The target is a PAS domain S-box protein from Deinococcus, and the chain used here may be only one domain of it. PAS domains are widespread sensory modules that often pass signals on to other parts of a protein. The target chain reads: MPDRETQLFVAMFKKSPIGMALVSPLGRFMSVNDTLCTLLGYPREKLLTLTFQDITHPDDLDADLGLLRQLLEGDIPQYEMRKRYFHADGHEIWAQLNVSMILSDDGSPSFFVSQIQALPTAPG

The binder is a nanobody, a single antibody domain of 115 residues, numbered here, like the target, sequentially along the chain shown. The starting sequence, which served as the first working design, was: QVQLQESGGGLVQAGGSLRLSCAASGSDVSLGAITWYRQAPGKQREWVATMLPAGIKLYASSVEGRFTLSRDNAKNTVYLQMNSLKPEDTAVYYCNLQDDDDSYWGQGTQVTVSS

In silico complex, binder last:
Amino acid sequence: MPDRETQLFVAMFKKSPIGMALVSPLGRFMSVNDTLCTLLGYPREKLLTLTFQDITHPDDLDADLGLLRQLLEGDIPQYEMRKRYFHADGHEIWAQLNVSMILSDDGSPSFFVSQIQALPTAPG
Amino acid sequence: QVQLQESGGGLVQAGGSLRLSCAASGSDVSLGAITWYRQAPGKQREWVATMLPAGIKLYASSVEGRFTLSRDNAKNTVYLQMNSLKPEDTAVYYCNLQDDDDSYWGQGTQVTVSS
Repeated sequence: MPDRETQLFVAMFKKSPIGMALVSPLGRFMSVNDTLCTLLGYPREKLLTLTFQDITHPDDLDADLGLLRQLLEGDIPQYEMRKRYFHADGHEIWAQLNVSMILSDDGSPSFFVSQIQALPTAPG
Repeated sequence: QVQLQESGGGLVQAGGSLRLSCAASGSDVSLGAITWYRQAPGKQREWVATMLPAGIKLYASSVEGRFTLSRDNAKNTVYLQMNSLKPEDTAVYYCNLQDDDDSYWGQGTQVTVSS
């Protein structure tokens, strides 16, 4: 049986009202909760084949990569931004993105933790 | 079995150029994230640049505009073109390949920039 802390962590991830993902150093979705799948309109199996670059609006991608560079450089411990994602049917979704990085023992990135919360309307 | 071999290091005067190579065997460089790190004596290893599979290139602020990543798929090799070198660039440069599951390192190549 998983211990109590493991069970609580899994419950927090699965029951979260916002989208959550683990993202590989390549940018590919490694693990996603049901909230994220519903938000973006992808079956889990399909979403796990995609990268965040694949579904980020091209006008927002440079800003996201700029913050990622600062995270990789060690200048910031985490970042947040508002950006547009493409839903599986092609429409745009504004979301609040929060990203932190987990390092491997060798100092390279192990994975990123992403929190993605839909915004009811475009910011502004 | 994945192996990485760095080459192209050496001694160069400030303002000069070097091109580092990271040749891979046992894995396709186009399918992974290739990262260059560097480590000077007594300092922590420092991220320099990353090439993602989609060809996205990210550079540390200290090297942006001076260093350029490129890839030759036929030779299964990633290059770091290092221009306008400074004494602060002196370090052992390490190539790292990450796929979804694993991380692989080369043994490093020394770059020394004299003033």

The structures described here, and every statement about better or worse binding, came from computer prediction; none was measured in a laboratory.

The site on the target combined a greasy helix face with more polar loops. The helix offered L65, L68 and L72, with the charged residues R69 and E73 beside them. Near it lay Q53, a loop containing S24, P25, L26 and R28, and a second loop containing D106, S108 and P109. In the starting model, the binder's second loop (CDR2) covered the greasy part: P53 sat against target L26, I56 against Q53 and L65, and L58 against L65 and L68. Framework residue W47 lay over R69, L72 and E73, A60 touched E73, and S61 hydrogen-bonded to E73 through both its backbone and its side chain. The third loop (CDR3) handled the polar part. Q98 touched P25 and hydrogen-bonded to S108 and to the backbone of P109, D100 paired with S24 and R28, and S103 hydrogen-bonded to D106, as did framework residue W105.

The first variant joined G32E, in the first loop (CDR1), with L58S, in CDR2. Checked in silico, the pair looked like a severe binder downgrade, and the working design was kept. Binder G32 had only grazed target L26, whereas L58 had been buried against L65 and L68. Serine is small and polar, so losing that greasy contact was a probable contributor, though glutamate's new charge at 32 could have mattered too. The variant's own contacts were not predicted reliably enough to describe.

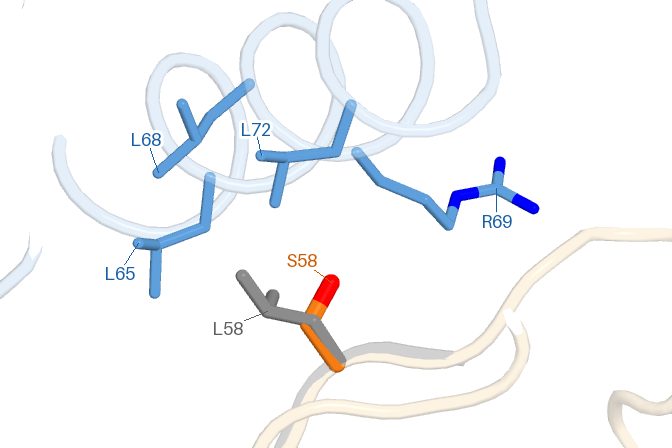
Close-up of L58S laid onto the earlier design's pose, with the old side chain in gray, the new one in orange and target residues L65, L68, R69 and L72 in blue. Throughout, dashed lines are the polar contacts of just the one model drawn; a bond that most other predictions lack is treated as absent in the text.

The second variant combined G32F with L52M. Given both substitutions, the binder was predicted to bind the target no differently, so the working design stayed as it was. Phenylalanine at 32 made the same faint contact with target L26 that glycine had. At 52, leucine had lightly touched P25, L26 and Q53, and methionine settled more firmly against L26 alone. Both residues at 52 are greasy and similar in size, which may be why so little changed.

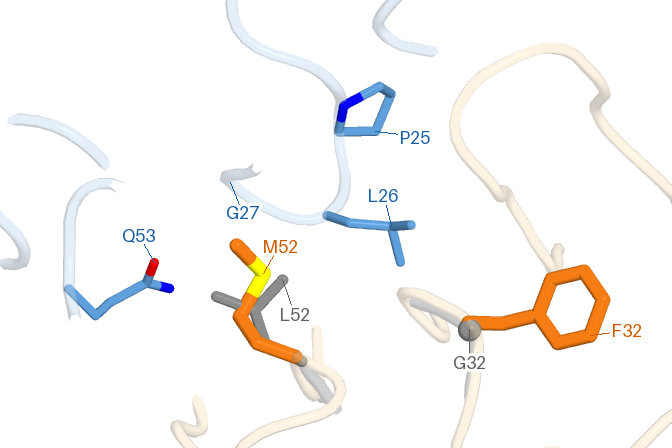
Close-up of L52M and G32F, with target residues P25, L26, G27 and Q53 drawn.

Next came N96G, at the start of CDR3. Relative to the working design, it was predicted to be detrimental to binding, and it was not adopted. Binder N96 had made only a slight contact with target S108, and no dependable contact could be assigned to the glycine. Glycine has no side chain and makes a loop more flexible, which may have cost something, but the lost contact alone was too small to explain the result.

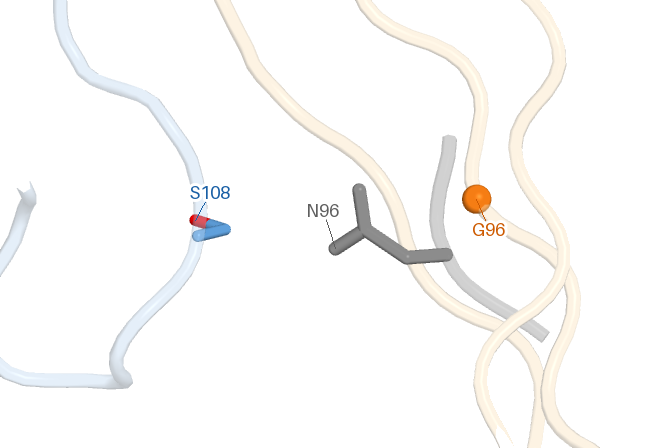
Close-up of N96G, with target residue S108 drawn.

With S103P, also in CDR3, predicted binding weakened, and the working design went forward unchanged. Binder S103 had hydrogen-bonded to target D106. Proline's side chain has no group that can form such a bond, so the loss of that polar link was the likeliest reason visible in the contacts.

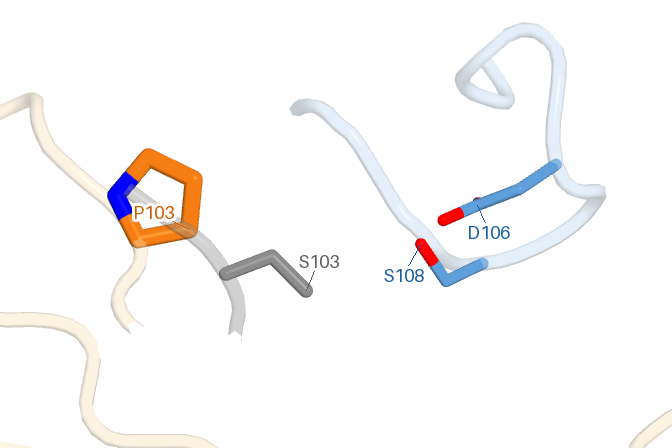
Close-up of S103P, with target residues D106 and S108 drawn.

I56M changed the middle of CDR2. Checked in silico, it looked like a much poorer binder, and isoleucine was retained. Binder I56 had rested on target Q53 and L65. Methionine is also greasy, but it is longer and more flexible, so shape rather than greasiness may have been the problem. The model did not place the new side chain well enough to test that idea.

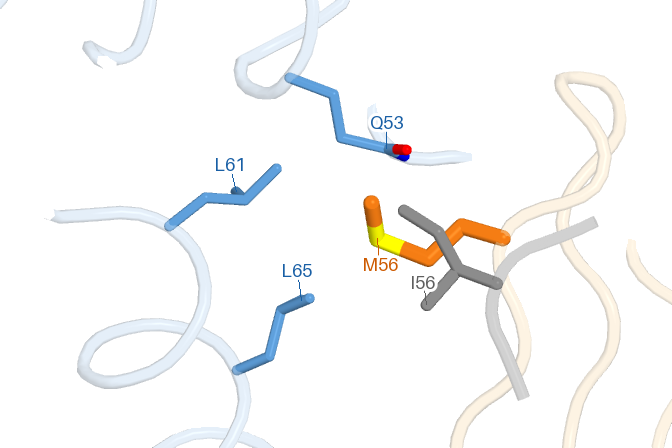
Close-up of I56M, with target residues Q53, L61 and L65 drawn.

L31W put a large aromatic residue into CDR1. Given this substitution, the binder was predicted to bind the target worse, so the working design was kept. Binder L31 had only brushed target L26, leaving little contact to lose. Tryptophan's bulk may have been hard to accommodate, but the contacts themselves do not explain the drop.

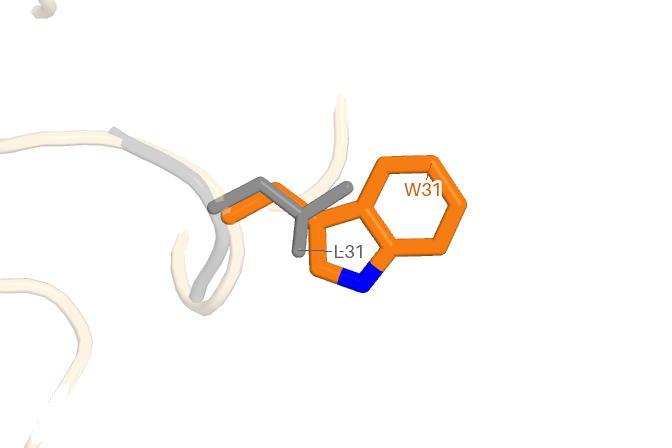
Close-up of L31W, with no target residue close enough to be drawn.

The next variant carried G32P in CDR1 and L52Y in CDR2. Relative to the working design, the pair was predicted to be strongly detrimental to binding, and neither substitution was kept. Binder G32 had touched target L26 faintly, and L52 had lightly touched P25, L26 and Q53. Tyrosine is much larger than leucine and proline is rigid, so either could have disturbed the fit. Because they were made together, their shares cannot be separated.

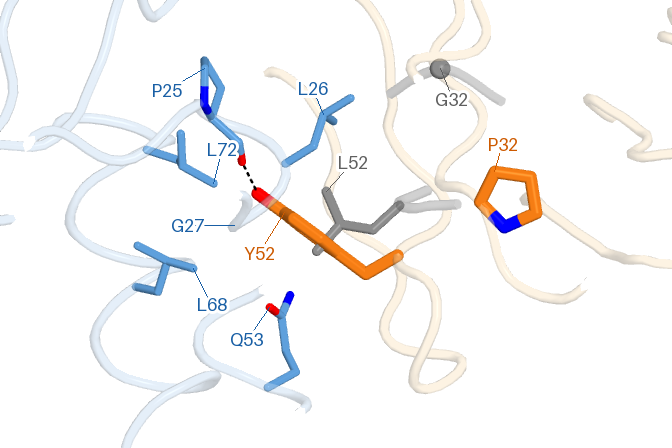
Close-up of L52Y and G32P, with target residues P25, L26, G27, Q53, L68 and L72 drawn.

With L31N and Q98L together, predicted binding fell sharply, and the working design again remained in place. Binder L31 had contributed little beyond its brush with target L26. Q98 had done far more, touching P25 and using its side chain to hydrogen-bond to S108 and to the backbone of P109. Leucine cannot form those bonds, so Q98L probably accounted for some of the loss, although no variant tested it alone.

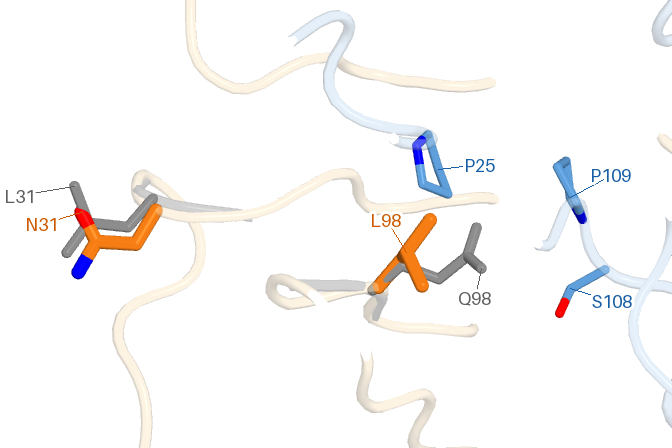
Close-up of Q98L and L31N laid onto the earlier design's pose, with target residues P25, S108 and P109 drawn.

N96Y returned to the position where glycine had been tried. Checked in silico, it looked like a binder downgrade, and asparagine stayed. The residue's contact with target S108 had been slight to begin with. Tyrosine is far bulkier and glycine far smaller, yet both were predicted to be worse, which suggests that this spot is sensitive to size despite making little direct contact.

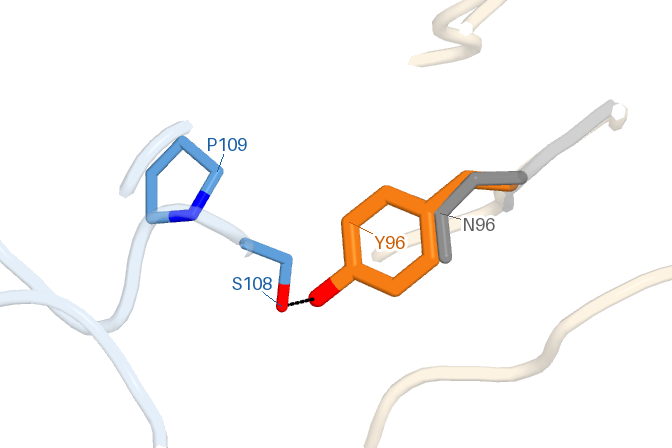
Close-up of N96Y, with target residues S108 and P109 drawn.

D100N replaced a charged CDR3 residue with its uncharged relative of nearly the same size. Given this substitution, the binder was predicted to bind the target worse, and it was not carried forward. Binder D100 had hydrogen-bonded to target S24 and formed a salt bridge with R28. Asparagine can still hydrogen-bond but has no negative charge to offer the arginine, so the lost salt bridge was a reasonable explanation.

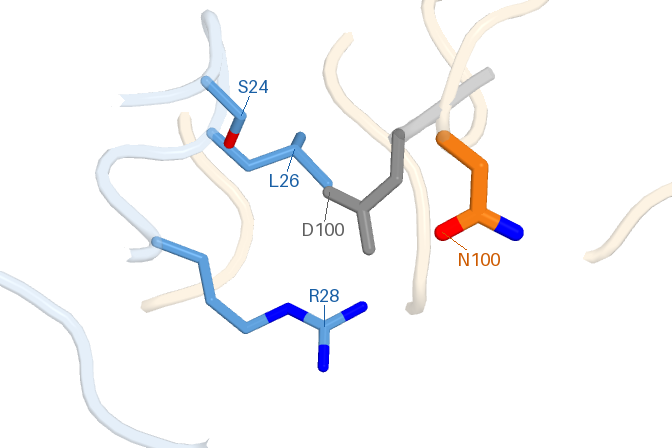
Close-up of D100N laid onto the earlier design's pose, with target residues S24, L26 and R28 drawn.

L52T tested position 52 on its own. Relative to the working design, it was predicted to be detrimental to binding, so leucine was kept. Binder L52 had made light contacts with target P25, L26 and Q53. Threonine is smaller and more polar, and so a weaker partner for greasy neighbors such as P25 and L26. That fits with methionine, a greasy residue of similar size, having been tolerated here alongside G32F.

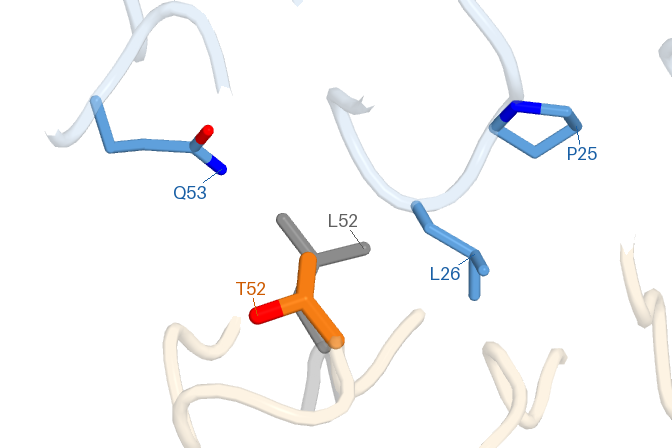
Close-up of L52T, with target residues P25, L26 and Q53 drawn.

L58R and N96Q were then made together. With both in place, predicted binding weakened, and the working design did not change. Binder L58 had been packed against target L65 and L68, while N96 had only skimmed S108. Arginine brings a positive charge to a greasy patch that also has the positively charged R69 nearby, so it was a plausible source of trouble. The part played by N96Q remained unknown.

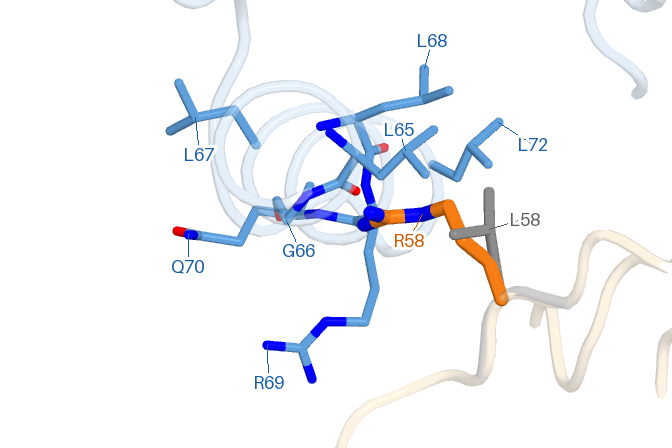
Close-up of L58R laid onto the earlier design's pose, with target residues L65, G66, L67, L68, R69, Q70 and L72 drawn.

S103I revisited the serine that hydrogen-bonded to target D106. Checked in silico, the variant looked like a weaker binder, and serine was retained. Isoleucine, like proline, has no side-chain group that can hydrogen-bond, and it would place a greasy surface near a charged aspartate. The two results together point to the polar link as the useful feature of S103.

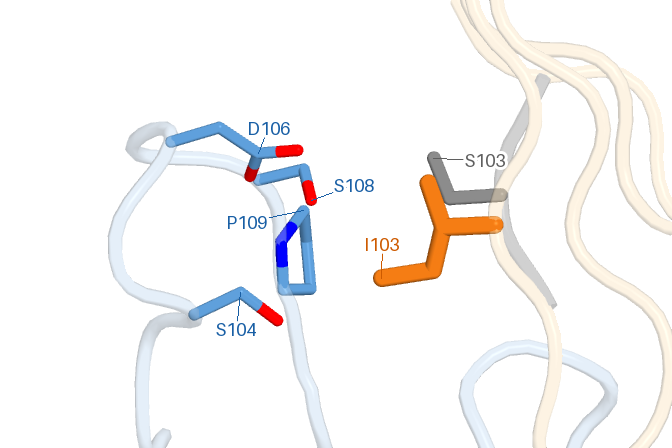
Close-up of S103I, with target residues S104, D106, S108 and P109 drawn.

D101F replaced an aspartate in CDR3 that had made no steady contact with the target. Given this substitution, the binder was predicted to bind the target far better, and the variant became the new working design. F101 lay against target M30, a residue the binder had not previously used. Exchanging an idle charged side chain for a large aromatic one in contact with a greasy methionine probably added favorable burial.

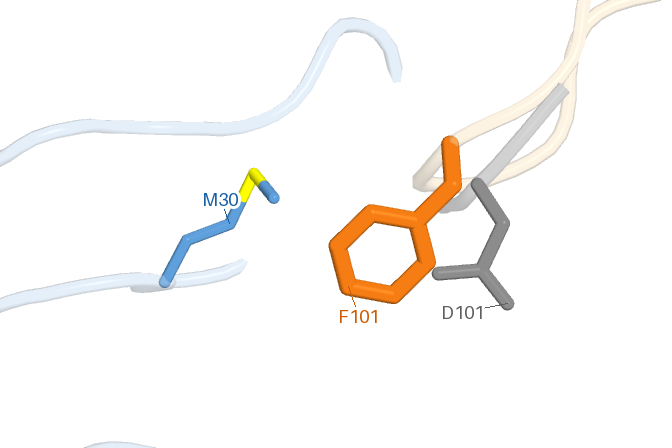
Close-up of D101F, with target residue M30 drawn.

Built on that design, the next variant paired A33V in CDR1 with L52V in CDR2. Relative to the working design, it was predicted to be strongly detrimental to binding, and neither substitution was kept. Binder A33 had grazed target P25 and L26, and L52 had lightly touched those two and Q53. Valine is bulkier than alanine and smaller than leucine, so one contact point may have become crowded and the other underfilled, but the pair does not show which mattered more.

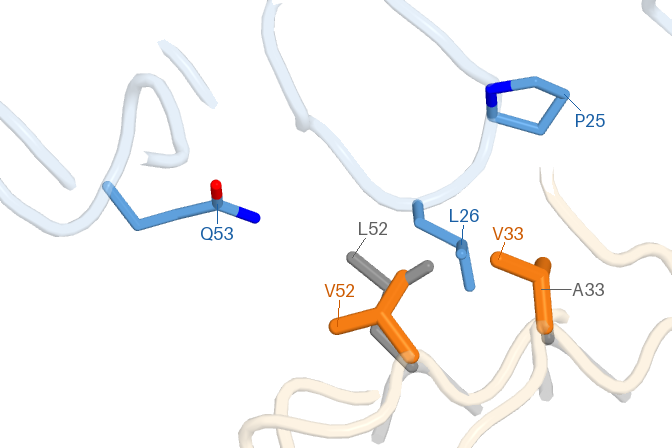
Close-up of A33V and L52V, with target residues P25, L26 and Q53 drawn.

D100Q tried a longer uncharged residue where asparagine had been predicted to be worse. With it, predicted binding held steady, and aspartate stayed in the working design. The salt bridge to target R28 was gone, but Q100 still hydrogen-bonded to S24, lay against R28, and used its side chain to hydrogen-bond to the backbone of F29. Elsewhere, binder W105 gained contact with S108, while Q98 lost its hydrogen bond to S108 and S103 lost those to D106 and S108. Glutamine's extra length may have let new contacts offset the lost ones.

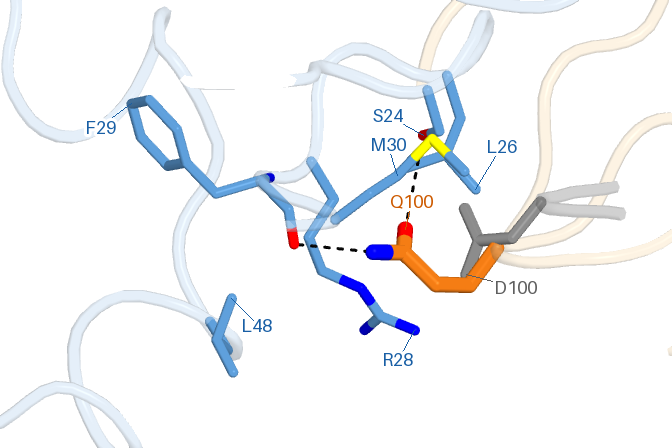
Close-up of D100Q, with target residues S24, L26, R28, F29, M30 and L48 drawn.

I56T changed the CDR2 position where methionine had earlier been tried. Checked in silico, it looked like a binder upgrade, and threonine entered the working design. Binder I56 had touched both target Q53 and L65. T56 kept its contact with L65 and hydrogen-bonded to Q53. Threonine carries both a hydroxyl and a methyl group, so it probably suited this mixed pair of neighbors better than a purely greasy side chain.

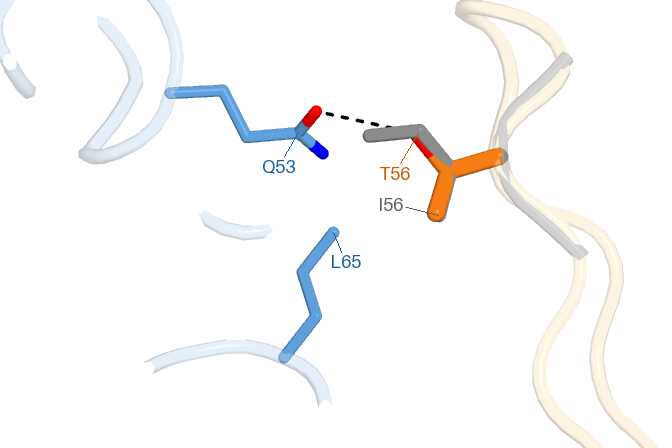
Close-up of I56T, with target residues Q53 and L65 drawn.

D99T removed a negative charge from CDR3. Given this substitution, the binder was predicted to bind the target no differently, so aspartate was left in place. Both residues made the same faint contacts with target P25 and L26. Apparently neither the charge nor the exact side chain was doing much at this position.

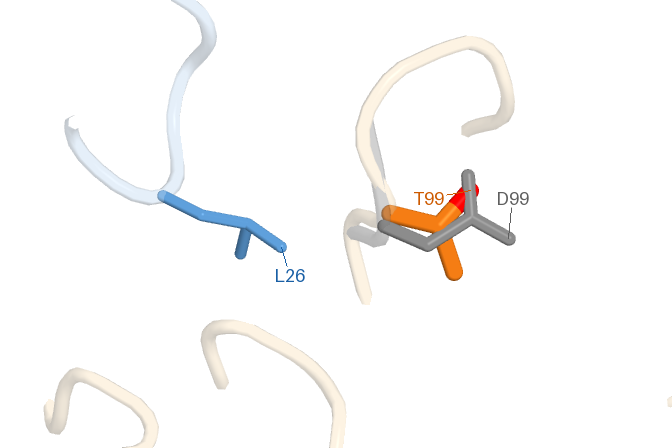
Close-up of D99T, with target residue L26 drawn.

The next variant combined G32S in CDR1 with A54K in CDR2. Relative to the working design, the pair was predicted to be beneficial for binding, and both substitutions were adopted. S32 kept the faint contact with target L26 that glycine had made. Binder A54 had no steady contact, whereas K54 lay against T51 and formed a salt bridge with D54 of the target. Framework residue Y37 lost its contact with S108. The new pairing of opposite charges makes A54K the likelier source of the gain, but the two substitutions were never separated.

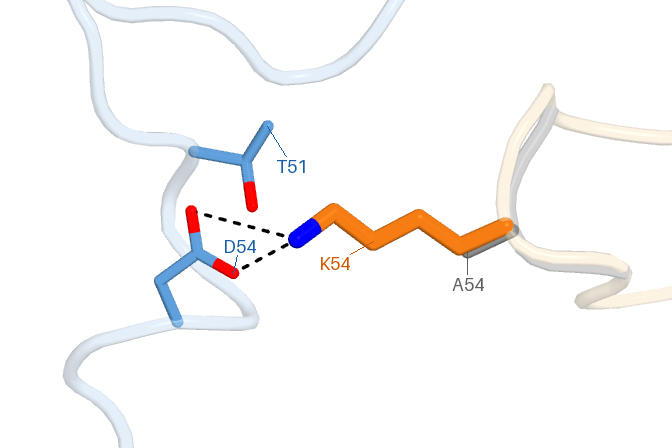
Close-up of A54K, with target residues T51 and D54 drawn.

That variant was the best design overall, and it was predicted to bind far better than the starting one. It carried D101F, I56T, G32S and A54K, and its sequence was: QVQLQESGGGLVQAGGSLRLSCAASGSDVSLSAITWYRQAPGKQREWVATMLPKGTKLYASSVEGRFTLSRDNAKNTVYLQMNSLKPEDTAVYYCNLQDDFDSYWGQGTQVTVSS

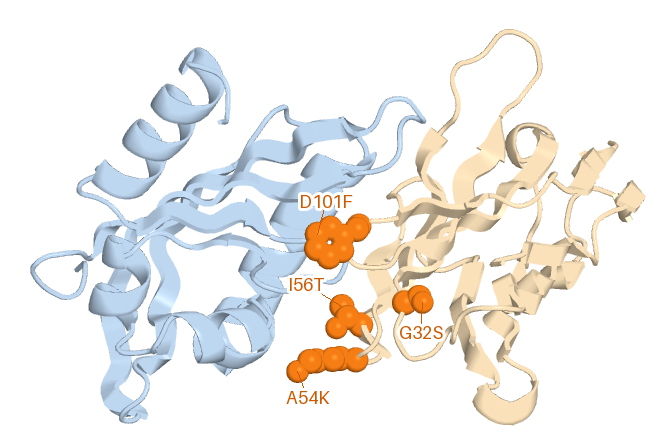
The whole final complex, with the target in pale blue, the binder in pale orange and the side chains that differ from the start shown as orange spheres.

Taken together, the predictions favor a binder that matches each part of this site with its own kind of chemistry. Against the target's helix, they favor a greasy residue at binder position 58, where leucine covers L65 and L68. Serine and arginine both appeared in variants predicted to be worse, though each came with a second substitution. Position 56 favors threonine, which can touch L65 and hydrogen-bond to Q53; isoleucine was predicted to be less good, and methionine was much worse than isoleucine. Position 54 appears to favor lysine, whose positive charge can meet D54 of the target, with the reservation that it was tested only alongside G32S. W47, A60 and S61 also held the helix in the final model, but no variant probed them.

Against the loops, the predictions favor polar side chains that can keep specific hydrogen bonds. Serine at 103 was preferred to proline and isoleucine. Glutamine at 98 looks valuable for its bonds to S108 and the backbone of P109, although its replacement by leucine was tested only together with L31N. Position 100 favors aspartate, which pairs with R28, or glutamine, which made other contacts instead; the shorter asparagine was predicted to be worse. At 101, a large aromatic residue that reaches M30 was strongly favored over aspartate.

Some positions with only light contacts still had clear preferences. Leucine suits 52, and methionine was tolerated there alongside G32F, but threonine was worse, and tyrosine and valine appeared in much poorer pairs. Asparagine at 96 was better than glycine or tyrosine, and leucine at 31 was better than tryptophan. Position 99, by contrast, accepted threonine in place of aspartate with little change.

What the predictions advise against is putting polar or charged groups onto the greasy helix face, removing hydrogen-bonding side chains that face D106, S108 and P109, and forcing bulk into tight places such as positions 31 and 96. The most promising openings were binder side chains that touched nothing, where a residue matched to a nearby target side chain could add a contact without giving one up.